Designing a minibinder for a Bradyrhizobium DUF6894 protein

The site on this DUF6894 domain-containing protein from Bradyrhizobium mixes greasy and charged chemistry. Methionines, leucines and aromatic rings from helices and strands lie among acidic and basic side chains, so a binder must cover the nonpolar surface without leaving nearby charges poorly matched.

Target sequence: MRRFFFDLMLGNIVKIDPGGMVFECPEATFVVANEMASHLFVWRDDLRGRDACIRVRDTDGREIYRAAVWSENLEKVGWDEV

Starting binder: MRERLIRMQVLLKALRLLAEELAGKSTEENERIEALAEQLREILDDLVEEVRRSGASEEERRMLAEAQRELDEIEALIRRKIQ

Every structure and outcome here is a computer prediction, not a measurement. The starting design, an 83-residue helical minibinder, meets the target mainly with its first helix, supported by its second. It serves as the current lead until a variant improves on it.

Glu20Thr/Arg32Ser/Leu36Val is predicted to destabilize the complex. In the current lead, binder Arg32 forms a salt bridge with target Asp46 and joins binder Leu36 against target Trp43, while binder Glu20 only grazes the target. Shorter side chains may leave that ring exposed, but the model cannot place this variant reliably.

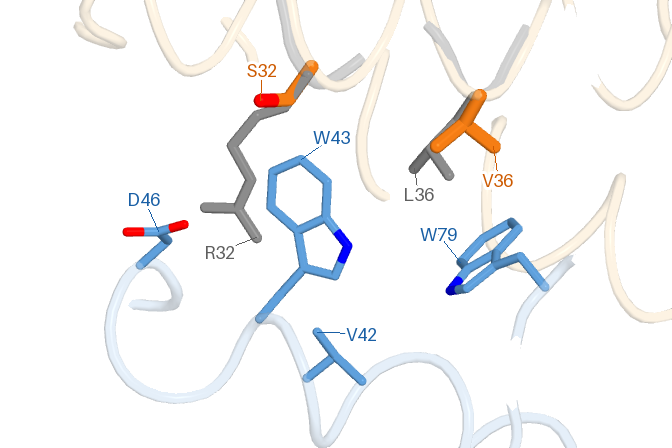
Arg32Ser and Leu36Val laid onto the earlier pose near target Trp43, Asp46 and Trp79, with old side chains gray, new ones orange and target residues blue. Each close-up shows one of several predicted models, with close polar atoms joined by dashes; the text counts only contacts that most of the models share.

Leu17Ile/Glu21Asp leaves predicted binding about the same. On the binder's first helix, Ile17 keeps target Leu8 and adds target Leu40. The shorter Asp21 retains the salt bridge to target Lys15 and gains one to Arg44, but gives up target Leu10. Packing on target Trp79 also thins, so gains and losses may cancel. The edits are not kept.

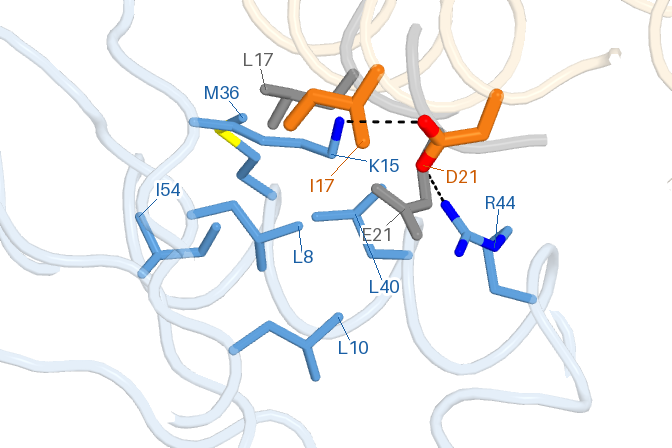
Leu17Ile and Glu21Asp beside target Leu8, Leu10, Lys15, Leu40 and Arg44.

Lys25Phe/Arg32Ser/Gln39Tyr is less likely to bind, by the model, and has no dependable pose. Binder Lys25 is a loop residue without a steady partner, and binder Gln39 rests on target Asp80. Removing Arg32 from target Trp43 and Asp46 is a plausible cost, though it again comes with other edits.

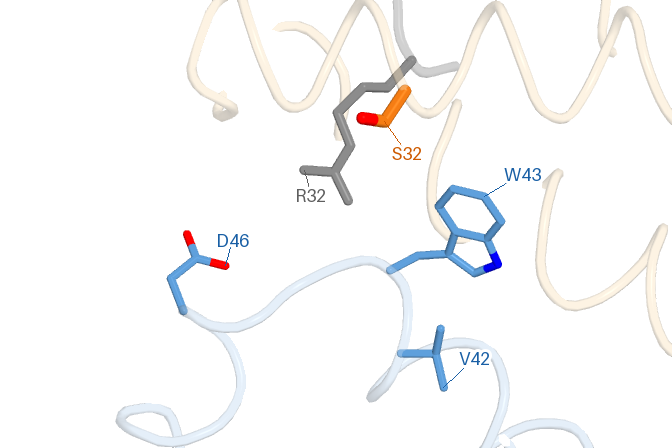
Arg32Ser near target Val42, Trp43 and Asp46.

The model expects Val10Leu/Glu29Tyr/Ile33Trp to destabilize the complex. Binder Val10 normally sits against target Val32, Glu35 and Met36, and binder Ile33 against Trp43. The variant removes an acid near target Asp46, but enlarging both packed residues may spoil the fit. No trustworthy pose is available to check this.

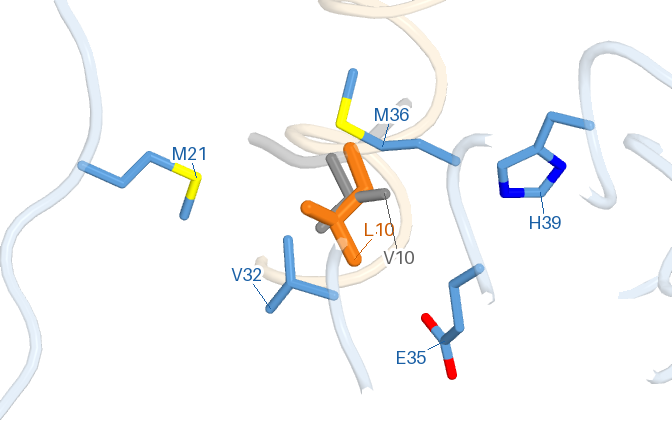
Val10Leu among target Val32, Glu35 and Met36.

With Arg7Trp/Leu18Val, the design is less likely to bind, by the model. Tryptophan cannot reproduce binder Arg7's salt bridge to target Glu35, and valine has less reach than binder Leu18, which covers target Leu40, Trp43 and Trp79. Either could matter, and the new arrangement is uncertain.

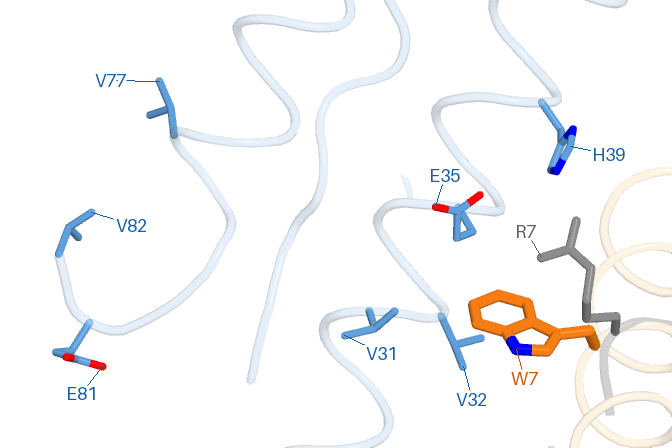
Arg7Trp near target Glu35, Glu81 and Val82.

Arg4Lys/Met8Phe/Lys13Phe is predicted to destabilize the complex severely. Binder positions 4 and 8 only brush target Val82. Binder Lys13, however, lies along target Phe6, Met21 and Met36, pairs with Asp17 and hydrogen-bonds to the Gly20 backbone. Phenylalanine can make neither polar interaction, which makes it the main suspect, although no reliable pose emerges.

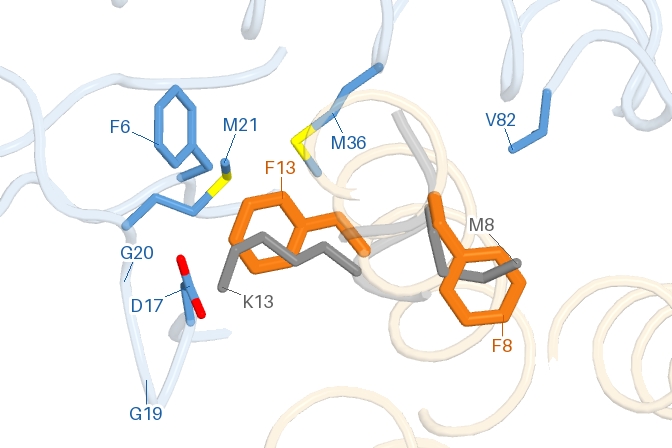
Lys13Phe and Met8Phe laid onto the earlier pose near target Phe6, Asp17, Gly20, Met21 and Val82.

Arg7Tyr/Glu21Arg is far less likely to bind, by the model. Both edits remove salt bridges: binder Arg7's with target Glu35, and binder Glu21's with target Lys15. The charge reversal could also turn attraction to Lys15 into repulsion, but the variant's placement is too uncertain to show it.

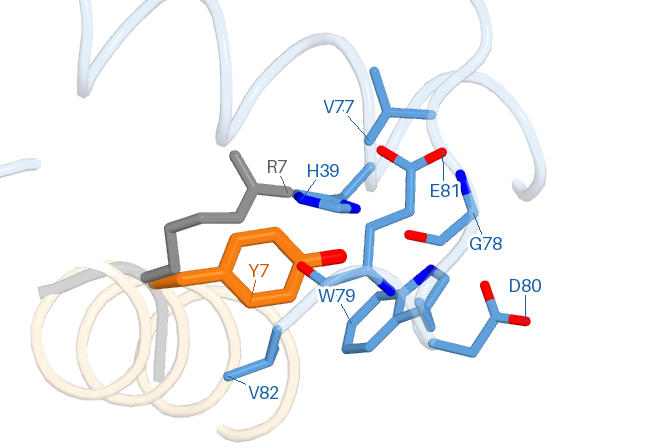
Arg7Tyr laid onto the earlier pose near target His39, Glu81 and Val82.

For Glu20Gln/Glu21Phe/Leu40Phe, the prediction is a less stable complex, with no settled pose. The binder loses both acids near target Lys15, including its salt-bridge partner Glu21. On the second helix, a ring replaces the leucine that lies against target Trp79. Lost charge pairing and added bulk are both possible causes.

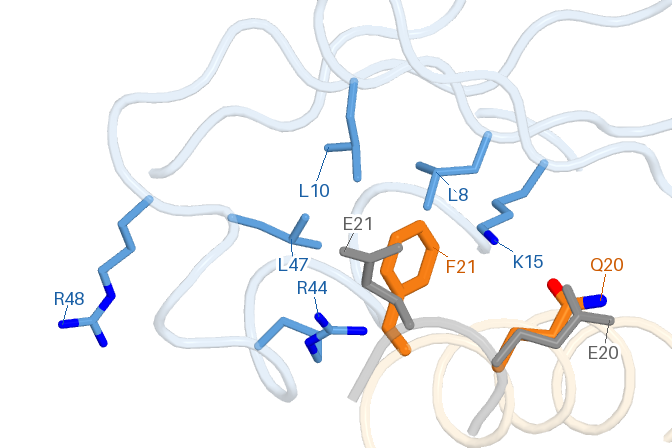
Glu21Phe and Glu20Gln near target Leu10, Lys15 and Arg44.

Ile6Leu/Val10Leu is predicted to destabilize the complex greatly. Binder Ile6 only skims target Met21, whereas binder Val10 fits against target Val32, Glu35 and Met36. Both edits preserve hydrophobicity, which suggests that shape matters here, though the model offers no credible pose.

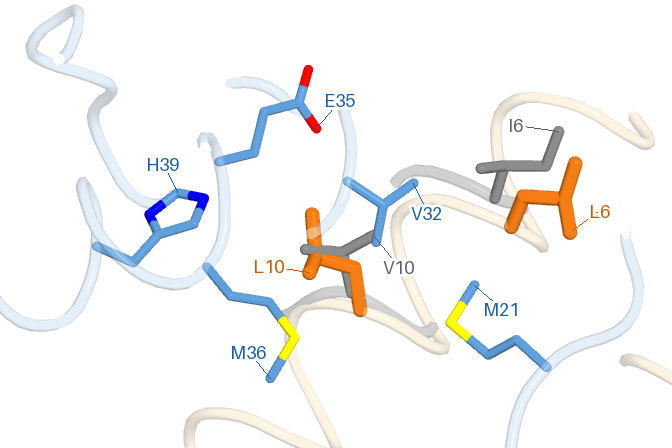
Val10Leu and Ile6Leu near target Met21, Val32, Glu35 and Met36.

Leu18Ile/Leu36Met makes little difference to predicted binding and is not kept. Both binder positions stay on target Trp43 and leave Trp79, and binder Arg32 loses its salt bridge to target Asp46. Those lost contacts therefore seem dispensable, at least while nonpolar side chains still cover Trp43.

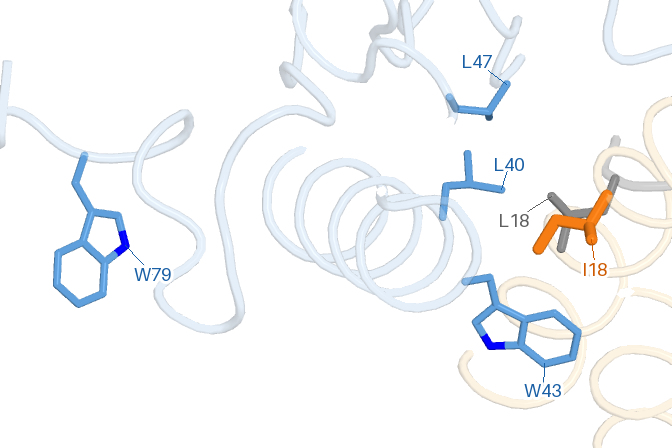
Leu18Ile beside target Leu40, Trp43 and Trp79.

Leu11Tyr/Lys13Thr makes the design much less likely to bind, by the model. Tyrosine brings a bulky ring where binder Leu11 meets target His39, Trp79 and Val82. Threonine lacks the length and charge with which binder Lys13 engages target Asp17. With the pose unresolved, both explanations remain inferences.

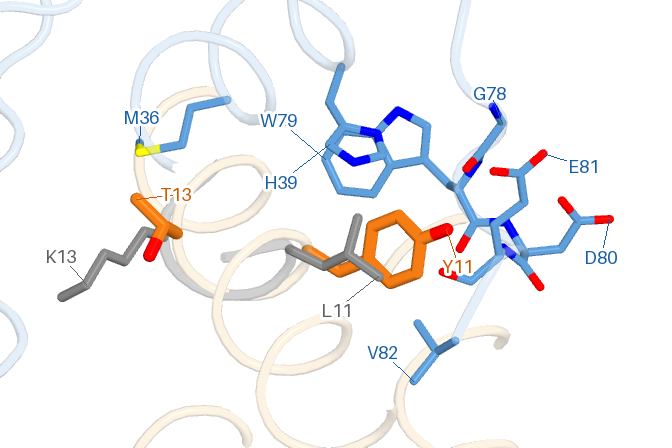
Lys13Thr and Leu11Tyr laid onto the earlier pose near target Met36, His39, Trp79 and Val82.

Ala14Val/Glu29Gln is predicted to stabilize the complex. Binder Ala14 touches only target Trp79, while valine packs against target Met36, His39 and Leu40. On the binder's second helix, Gln29 replaces an unfavorable acid-to-acid approach with a hydrogen bond to target Asp46. Fuller packing and relieved repulsion could each contribute, despite further loss of contact with Trp79. This variant becomes the current lead.

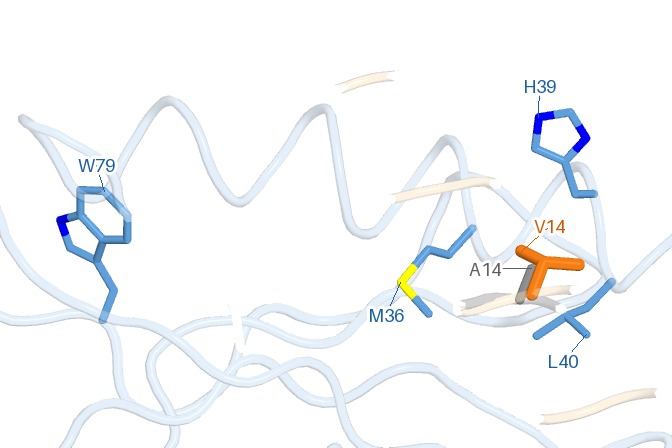
Ala14Val among target Met36, His39, Leu40 and Trp79.

Against that design, Gln9Tyr/Lys13Val is less likely to bind, by the model. Binder Tyr9 keeps target Met21, adds Met36 and hydrogen-bonds to Asp17. Binder Val13, though, retains only target Met36, losing the lysine's salt bridge, backbone hydrogen bond and other packing. The tyrosine apparently cannot make up the difference.

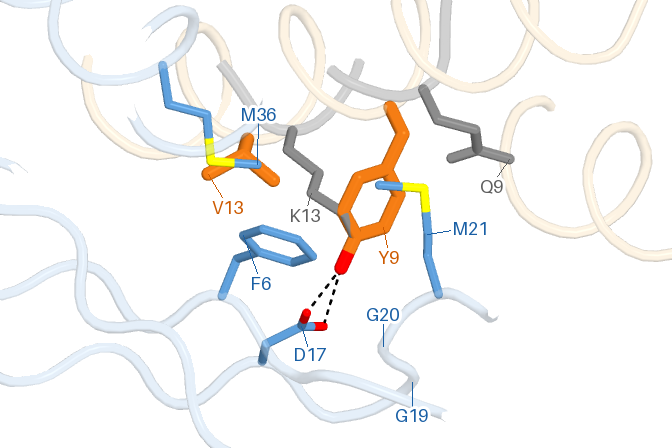
Lys13Val and Gln9Tyr near target Phe6, Asp17, Gly20, Met21 and Met36.

Val10Leu/Val14Glu is predicted to destabilize the complex sharply. Binder Leu10 trades target Glu35 for Met21. Binder Glu14 hydrogen-bonds to target His39 but loses target Leu40 and puts a charge into a largely nonpolar patch, probably at a cost in lost hydration. Neighboring binder Leu11 and Lys13 also shed packing.

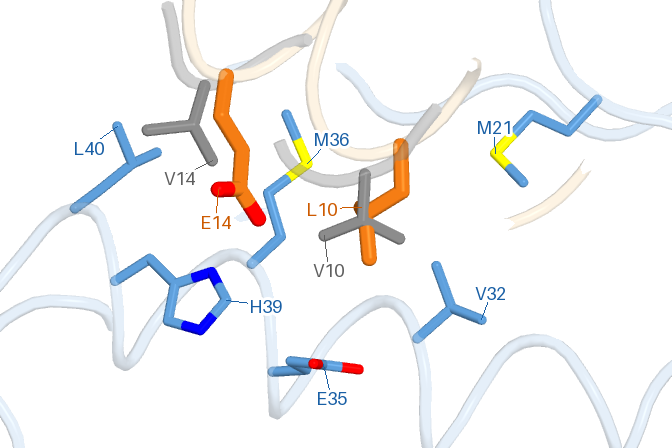
Val14Glu and Val10Leu near target Met21, Val32, Met36, His39 and Leu40.

Gln9Arg/Leu17Ile is more likely to bind, by the model, and becomes the current lead. Binder Arg9 stays on target Met21 and adds a hydrogen bond to the Gly20 backbone. Binder Ile17 keeps target Leu8 and exchanges Lys15 for Leu40. On the binder's third helix, Glu66 gains a salt bridge with target Arg3, although Glu70 approaches the like-charged target Asp17. Leu17Ile brings no net gain when paired with Glu21Asp, so its own share is unclear.

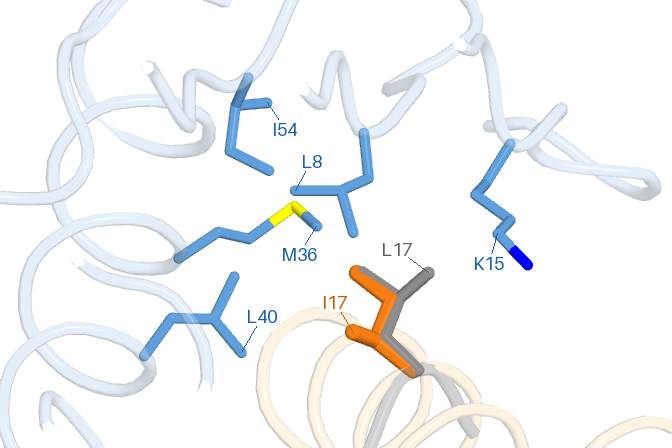
Leu17Ile beside target Leu8, Lys15 and Leu40.

The model predicts that Leu11Ile/Glu59Ile destabilizes the complex. Binder Leu11 packs against target His39, Trp79 and Val82, but isoleucine, branching nearer the backbone, only grazes His39. That loss may outweigh binder Ile59's new packing on target Met1 and the salt bridges gained elsewhere.

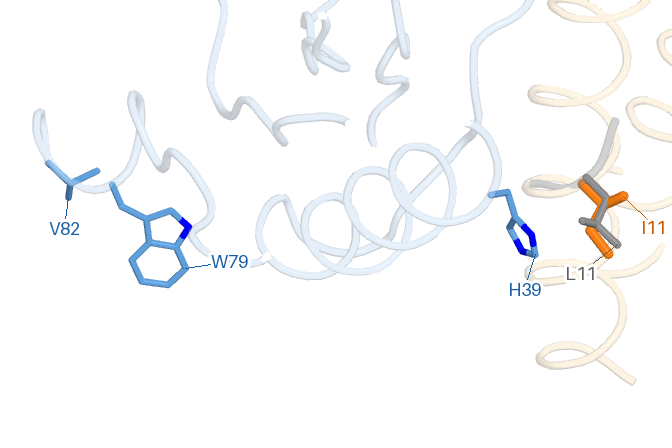
Leu11Ile near target His39, Trp79 and Val82.

Arg7Lys/Thr27Asn/Gln39Glu is predicted to stabilize the complex and becomes the current lead. Binder Arg7, by now paired with target Glu81, gives way to a lysine that pairs with Glu35 on the target helix. Binder Arg62 also no longer crowds target Arg3. Binder positions 27 and 39 have no steady target contact before or after, so contacts explain nothing of their role.

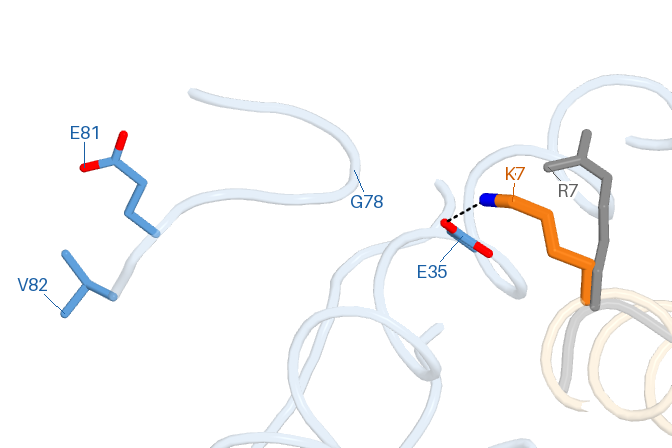
Arg7Lys near target Glu35, Glu81 and Val82.

The best design overall carries Arg7Lys/Gln9Arg/Ala14Val/Leu17Ile/Thr27Asn/Glu29Gln/Gln39Glu. By the model, it is far more likely to bind than the starting design, and its interface is confidently placed.

Final binder: MRERLIKMRVLLKVLRILAEELAGKSNEQNERIEALAEELREILDDLVEEVRRSGASEEERRMLAEAQRELDEIEALIRRKIQ

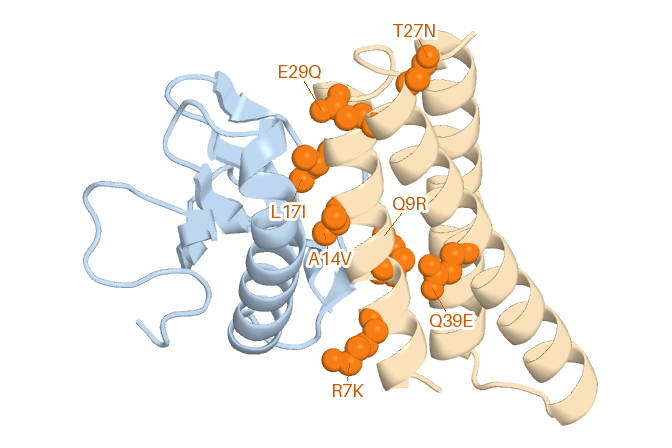
The whole final complex, with the target pale blue, the binder pale orange and side chains that differ from the start as orange spheres.

The predictions favor a first helix with closely fitted nonpolar side chains, though no edit is tested alone. Binder Val10 and Val14 cover the target helix from Val32 to Leu40, binder Leu11 meets His39, and binder Ile17 spans target Leu8 and Leu40. Binder Leu18 and Leu22 cover target Trp43, whereas contact with Trp79 appears optional.

Around that core, the predictions favor matched polar groups. Binder Lys13 supplies both a long carbon chain and a charge for target Asp17, and every variant replacing it fares worse. Also favored are a positive residue at binder position 7 for target Glu35, Arg9 for the target's Gly20 backbone, an acid at position 21 for target Lys15, and neutral Gln29 with Arg32 beside target Asp46.

The modelled results argue against leucine at binder position 10, an acid at 14, isoleucine or tyrosine at 11, aromatic rings at 7, and loss of the charge at 13 or the acid at 21. Binder Glu70 still lies near target Asp17, a like-charge pairing whose removal is untested.